The surface this binder covers is made of two loops, parts of two helices and the edge of a strand, and it mixes cysteines, histidines and charged side chains with exposed backbone. It belongs to a bacterial HMA domain-containing protein, and the binder is a helical miniprotein of 93 residues.

Target: MSQTVTLSIPNISCHHCTMTIARETKDLPGVLKVEGDVAAQTATFTLENPTALAGVKQTLVEIGYPAAN

Starting binder: NNLAAADPADLEGFSEEELEYLEDLLEIMLHPVEKGMSPENVVAAVRSMTRDLSKETLERIMEQVGRLALRLSKDKRRVMEIHREVMRFVNSL

Here is the predicted structure of the unmutated complex.
Amino acid sequence: MSQTVTLSIPNISCHHCTMTIARETKDLPGVLKVEGDVAAQTATFTLENPTALAGVKQTLVEIGYPAAN
Amino acid sequence: NNLAAADPADLEGFSEEELEYLEDLLEIMLHPVEKGMSPENVVAAVRSMTRDLSKETLERIMEQVGRLALRLSKDKRRVMEIHREVMRFVNSL
């Protein structure tokens, strides 16, 4: 079943940040949904399986929004 | 926000949308250490965030971001290094 993971992303400072994260991660293998939260500086990913998380974290590094957890 | 501390004259000629980009980019430029960002991470964030902006608009924004960041920064050498790398990307567009 799908799993939900919330990542802390300190570089989120505004809606442009969350729009960028969503745009760049929504089509990655195993990603079903992406929801950013500016105030919390988080992005919540709904994943098909836990193996999708590594690709999400790698993409976040590449686009300049590395996760802290 | 960082623009609240800026001279209003420095913000003239920018639309509301452009000012939102200016603030976001300025925050990244001023606090890369606190955000755990290398110069490469900063350039990547700028590239991904500004994908939909024209080269001309991005040049205008980044010129002003550079001036404001240099004025406000405690580490002016680092700001100059990062801004140079960002402008290398911008000029390549």

All structures and outcomes here are a model's predictions, plausible but untested by experiment. Each variant is built on the working design, the best so far, and compared with it.

We begin with D24I in the binder's first helix. The starting design has no reliable placement on the target, so the aspartate's contacts are unknown. The variant is predicted to bind more weakly. It cannot be placed reliably either, leaving the result unexplained.

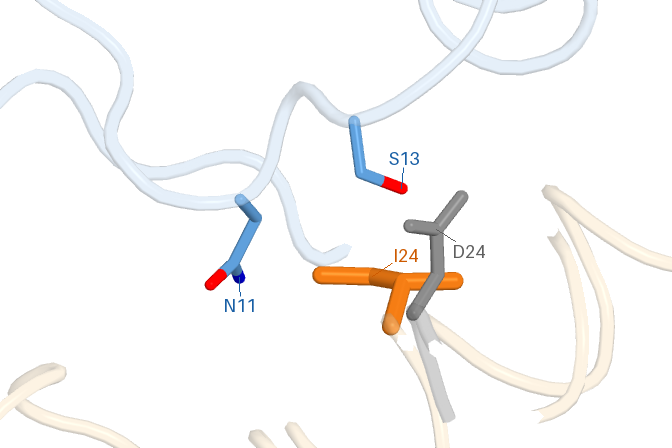
D24I near target N11 and S13, with the old binder laid onto the new pose, the old side chain gray, the new one orange and target residues blue. These views use one predicted model apiece and draw its polar contacts as dashes; the text goes by what most predictions agree on, which may be fewer bonds.

Next, D24P joins R51E and D52P in a binder loop, again with no known contacts to start from. Predicted binding is weaker, and the placement stays uncertain. Proline may disrupt the first helix, but the swaps cannot be judged separately.

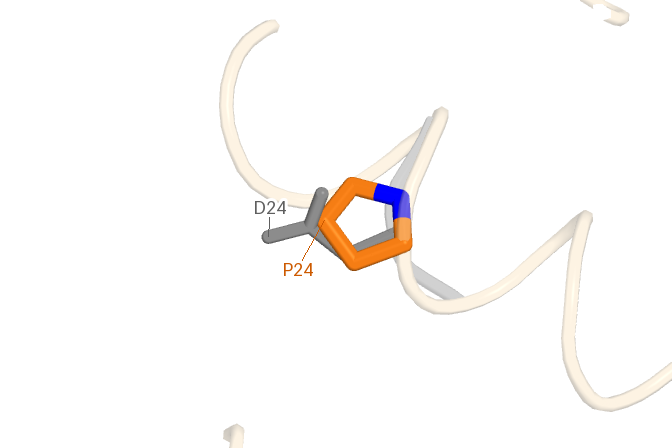
D24P, with the old binder laid onto the new pose and no target residue near enough to draw.

A45Q replaces an alanine in the second helix, its contacts also unknown. This variant is predicted to bind far more tightly and becomes the working design. The binder now sits in a defined position, with the glutamine hydrogen bonding to the backbone of target N11 and G64 and resting against G64 and Y65. Its amide probably anchors the helix to these loops.

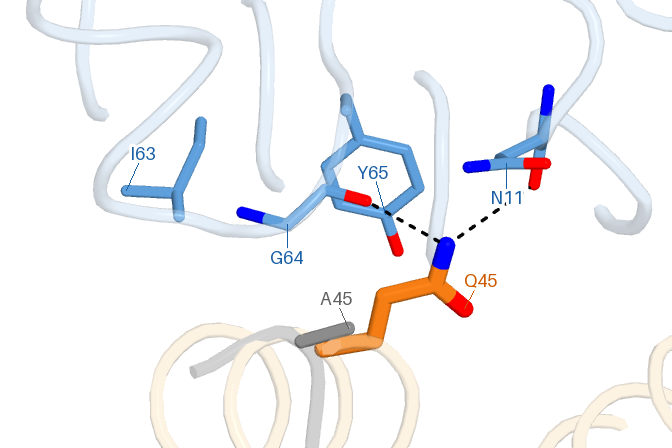
A45Q among target N11, I63, G64 and Y65.

In the first helix, E20L changes a glutamate that only grazes target H16. Predicted binding is about the same, so glutamate stays. Leucine grazes H16 too, suggesting a peripheral position, although binder E27 and I28 lose contacts around target S13, C14 and C17.

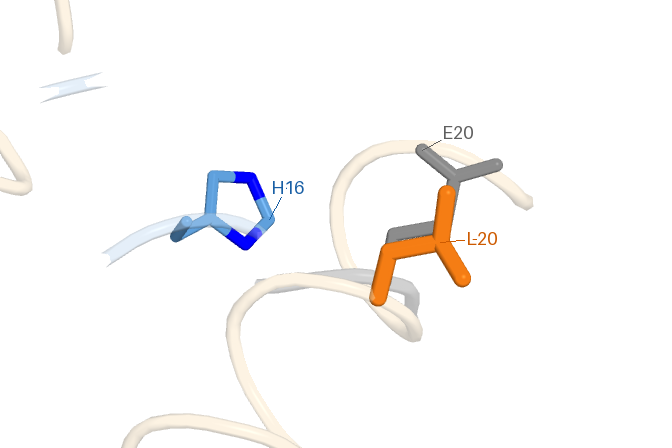
E20L beside target H16.

S48Y alters a second-helix serine that touches target I63 and hydrogen bonds to its backbone, while its own backbone bonds to target R23. The variant is predicted to bind more tightly, and the swap is kept. Tyrosine gives up the bond to I63, retains the one to R23, lies against target E24, E62 and I63, and hydrogen bonds to E62. The ring likely helps by covering surface beyond serine's reach.

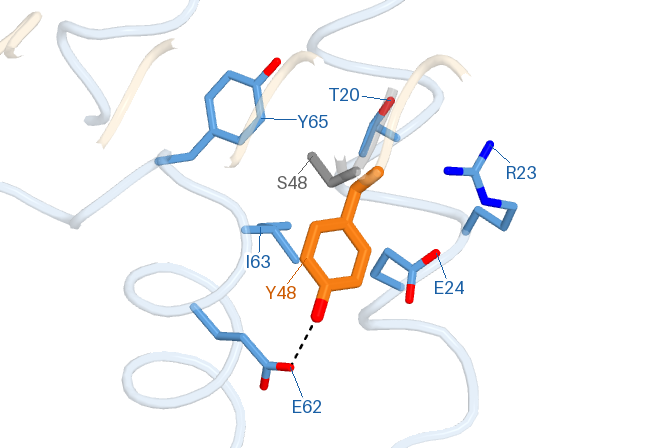
S48Y with target R23, E24, E62 and I63.

E27K reverses the charge of a first-helix residue that just brushes target S13 and C14. Much tighter binding is predicted, and lysine joins the working design. It settles against C14, perhaps through its long hydrocarbon stem, though that modest contact hardly explains so large a gain.

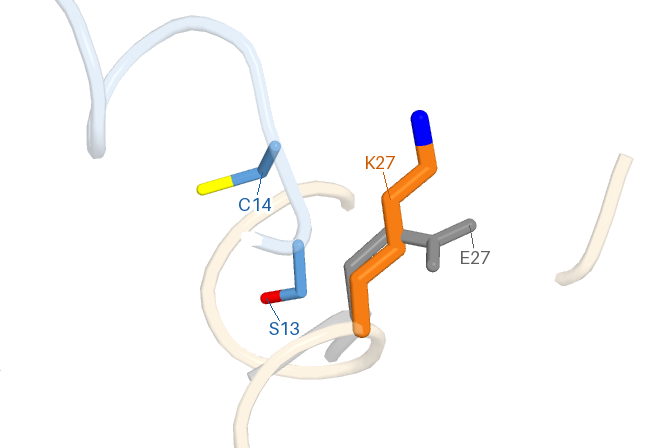
E27K next to target S13 and C14.

Q45L replaces the binder glutamine that currently bonds to the backbone of target G64 and touches G64 and Y65. This variant is predicted to bind far more weakly. Leucine touches the same residues, but its side chain cannot hydrogen bond, and several contacts elsewhere disappear. A new bond from binder N41 to G64 apparently cannot compensate, and glutamine stays.

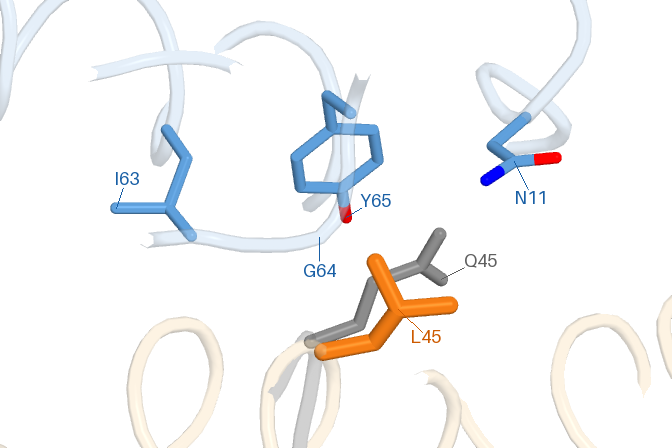
Q45L among target N11, I63, G64 and Y65.

Q45Y puts tyrosine in place of that same glutamine beside target G64 and Y65. Predicted binding is far weaker, and the binder loses its defined position. Tyrosine can hydrogen bond, but its rigid ring probably cannot put a polar group where the amide sits.

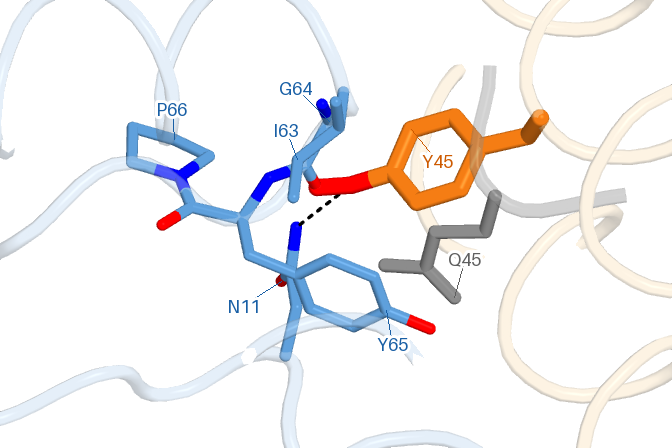
Q45Y with target N11, I63, G64, Y65 and P66.

P32A, A44R and M49I come together. Binder P32, in the first helix, has no lasting target contact, while in the second A44 touches target I63 and M49 touches target H16. The combination is predicted to bind more tightly, and all three swaps carry forward. Arginine forms a salt bridge with target E62, bonds to its backbone and touches G64. Isoleucine keeps the H16 contact, and binder N41 and Q45 gain bonds to the backbone of target G64 and N11, respectively. Alanine stays off the target but may steady its helix, so no single swap can take the credit.

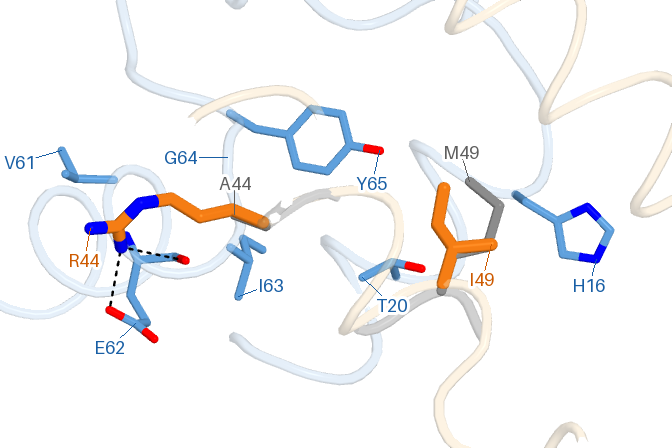
A44R and M49I with target H16, E62, I63 and G64.

E20D shortens the binder glutamate at the fringe of target H16. The prediction hardly moves, and the swap is not kept. Aspartate also only skims H16, as fits a peripheral position.

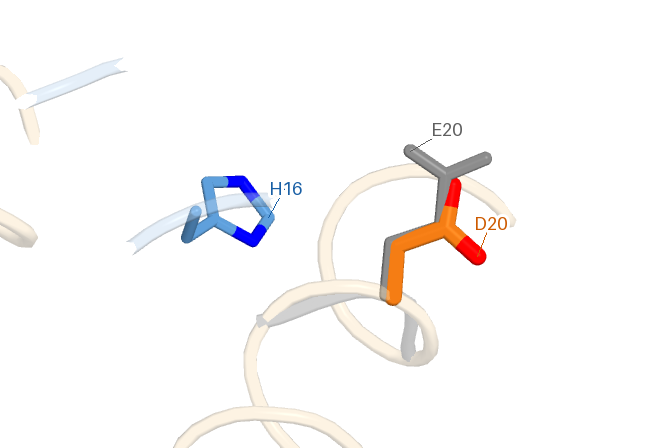
E20D beside target H16.

Another variant combines H31N, Y48R and R51I. Binder H31 bonds to the backbone of target P10 and touches N11 and S13, while Y48 covers target E24, E62 and I63. Binder R51 leans on target R23 and forms a salt bridge with E24. The variant is predicted to bind more weakly and is set aside. Asparagine keeps only S13, isoleucine has no stable contact, and binder R44 loses its bonds to E62. Gains such as a salt bridge from the new arginine to target E24 seem too small to offset these losses.

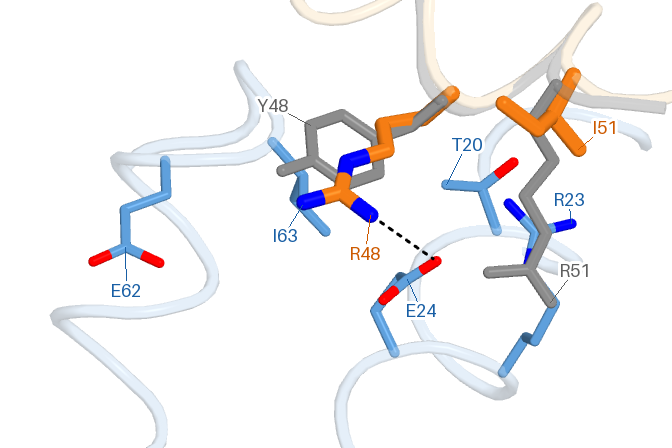
Y48R and R51I with target R23, E24, E62 and I63.

D24N, M37S and R44K follow. Binder D24 nestles against target C14 and H16, hydrogen bonding to both the backbone and side chain of H16. Binder M37, in a loop, touches target N11, and R44 pairs with target E62. Far weaker binding is predicted, with no dependable placement. Asparagine may be a poorer partner for H16 than charged aspartate, but the other swaps could contribute.

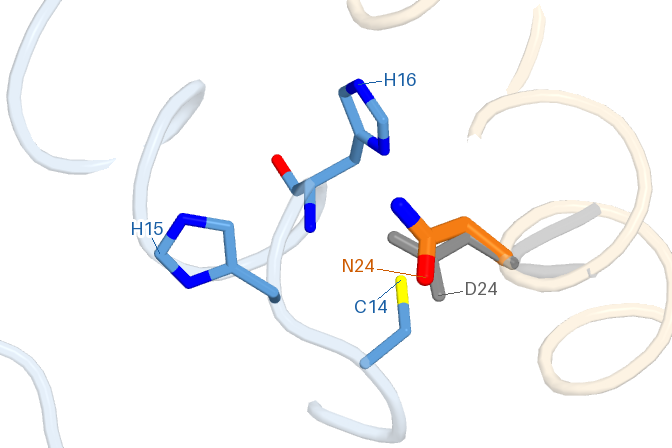
D24N near target C14, H15 and H16, with the variant laid onto the earlier design's pose.

R44V alone removes the binder arginine that pairs with target E62. Predicted binding is essentially unchanged, and arginine stays. Valine touches target I63 instead, and binder Y48 loses E62 but gains target T20. The bonds to E62 appear dispensable, perhaps because contacts elsewhere compensate.

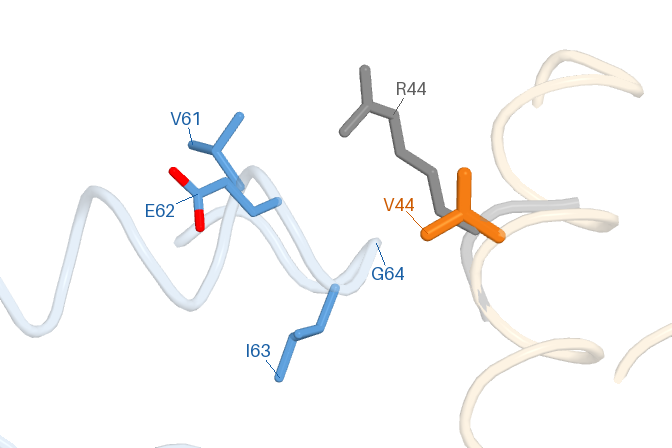
R44V with target V61, E62, I63 and G64.

Y21H, D24L and K27T all fall in the first helix, where Y21 touches target H16, D24 bonds to it and K27 touches target C14. This variant is predicted to bind much more weakly and has no clear position. Leucine cannot make aspartate's hydrogen bonds, a plausible cause, though the ring and the lysine change too.

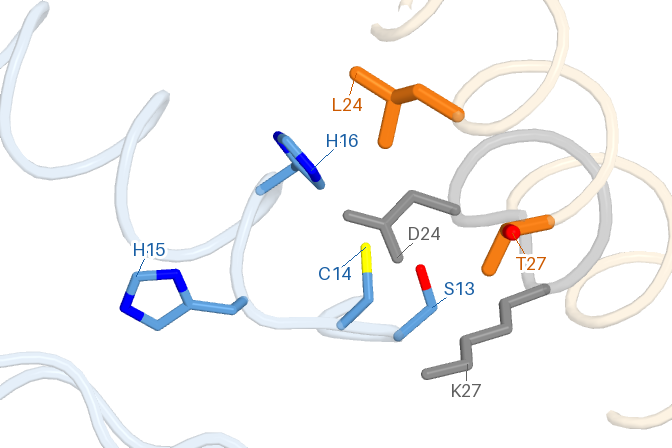
D24L and K27T with target S13, C14, H15 and H16.

R51E flips the charge of the binder loop residue lying near target R23 and paired with target E24. The variant is predicted to bind about as tightly, leaving the working design as it is. Glutamate pairs with R23 and sits near the like charge of E24, so attraction and repulsion probably just trade places.

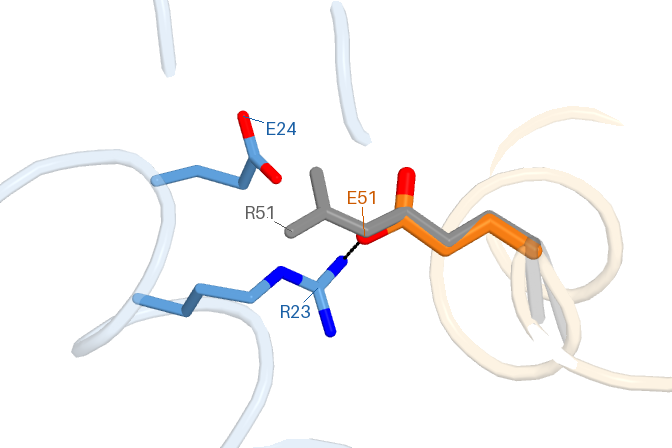
R51E beside target R23 and E24.

N41T, R44L and Y48H alter the second helix, where N41 bonds to the backbone of target G64, and R44 and Y48 bond to target E62. Little change in binding is predicted, and none is kept. Those bonds vanish, but threonine and leucine touch G64, while histidine retains target I63 and the backbone bond to R23. Covering this patch may matter more than the lost bonds.

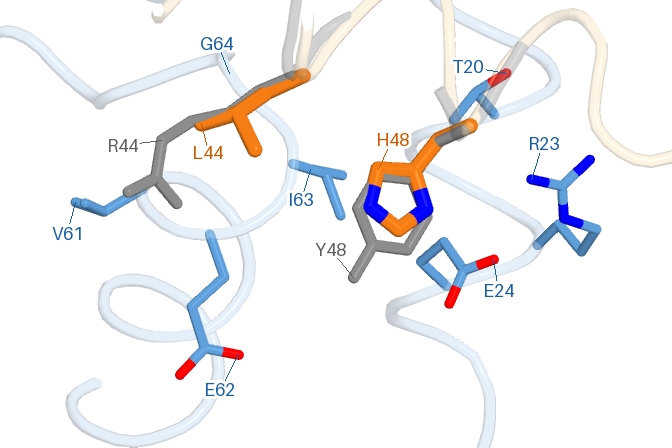
Y48H and R44L with target R23, E24, E62, I63 and G64.

E20Y, D24N and Y48R replace, in turn, the binder's glancing contact with target H16, its hydrogen bonding partner for H16 and its ring over target I63. Predicted binding is much weaker, and the placement becomes uncertain. D24N is a reasonable suspect, since both variants carrying it behave this way, but neither isolates it.

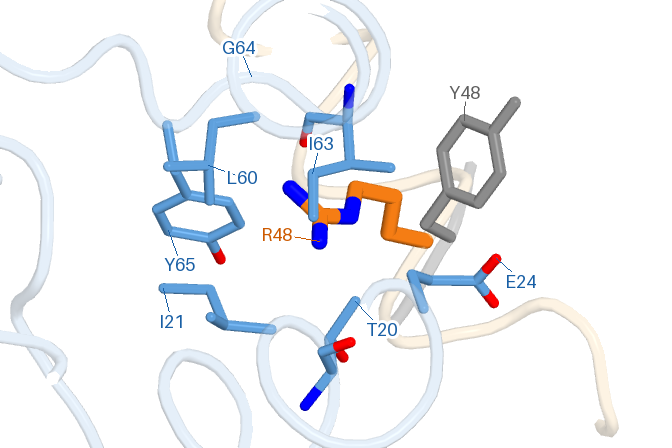
Y48R near target T20, E24, I63 and Y65, with the variant laid onto the earlier design's pose.

R44H changes the binder arginine that bonds to target E62 and touches G64. Predicted binding holds level, so arginine remains. Histidine keeps the bond to the E62 backbone without the salt bridge, again suggesting that charge is optional here.

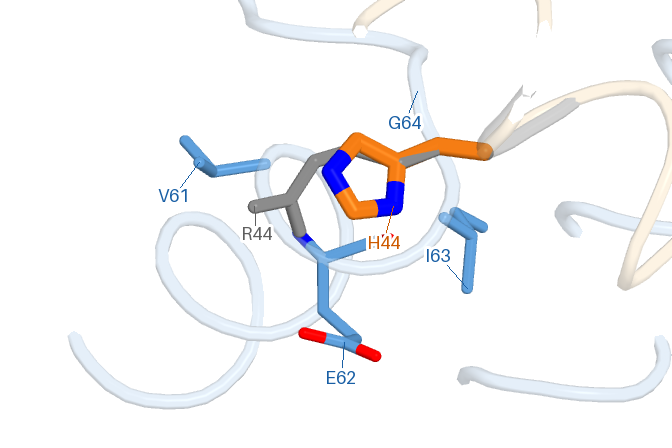
R44H with target V61, E62, I63 and G64.

The best design overall carries E27K, P32A, A44R, Q45 in place of alanine, S48Y and M49I. It has a confidently modelled interface and is predicted to bind far more tightly than the start.

Final binder: NNLAAADPADLEGFSEEELEYLEDLLKIMLHAVEKGMSPENVVRQVRYITRDLSKETLERIMEQVGRLALRLSKDKRRVMEIHREVMRFVNSL

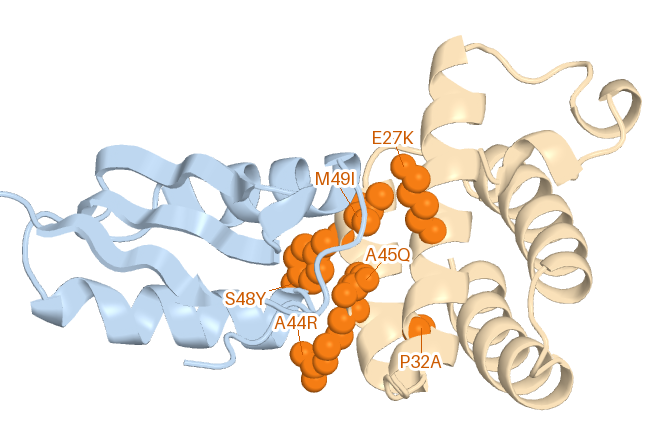
The whole final complex, with the target pale blue, the binder pale orange and side chains that differ from the start as orange spheres.

Against this target, the predictions favor a binder that engages with two helices. On the second, they favor glutamine at 45, reaching the backbone of target N11 and G64, and strongly disfavor leucine or tyrosine there. At binder position 48 they favor a ring over target I63: tyrosine beats serine, histidine is tolerated in combination, and arginine appears only in combinations predicted to bind more weakly.

On the first helix, they favor lysine over glutamate at 27, beside target C14, and keeping aspartate at 24 to hydrogen bond with target H16. Every variant replacing that aspartate fares worse, although most carry other swaps. Binder Y21, I28, H31, M37 and I49 complete the modelled contact along target P10 to C17, but none is tested alone. Binder positions 20, 44 and 51 leave more freedom, with single swaps there making little difference to predicted binding.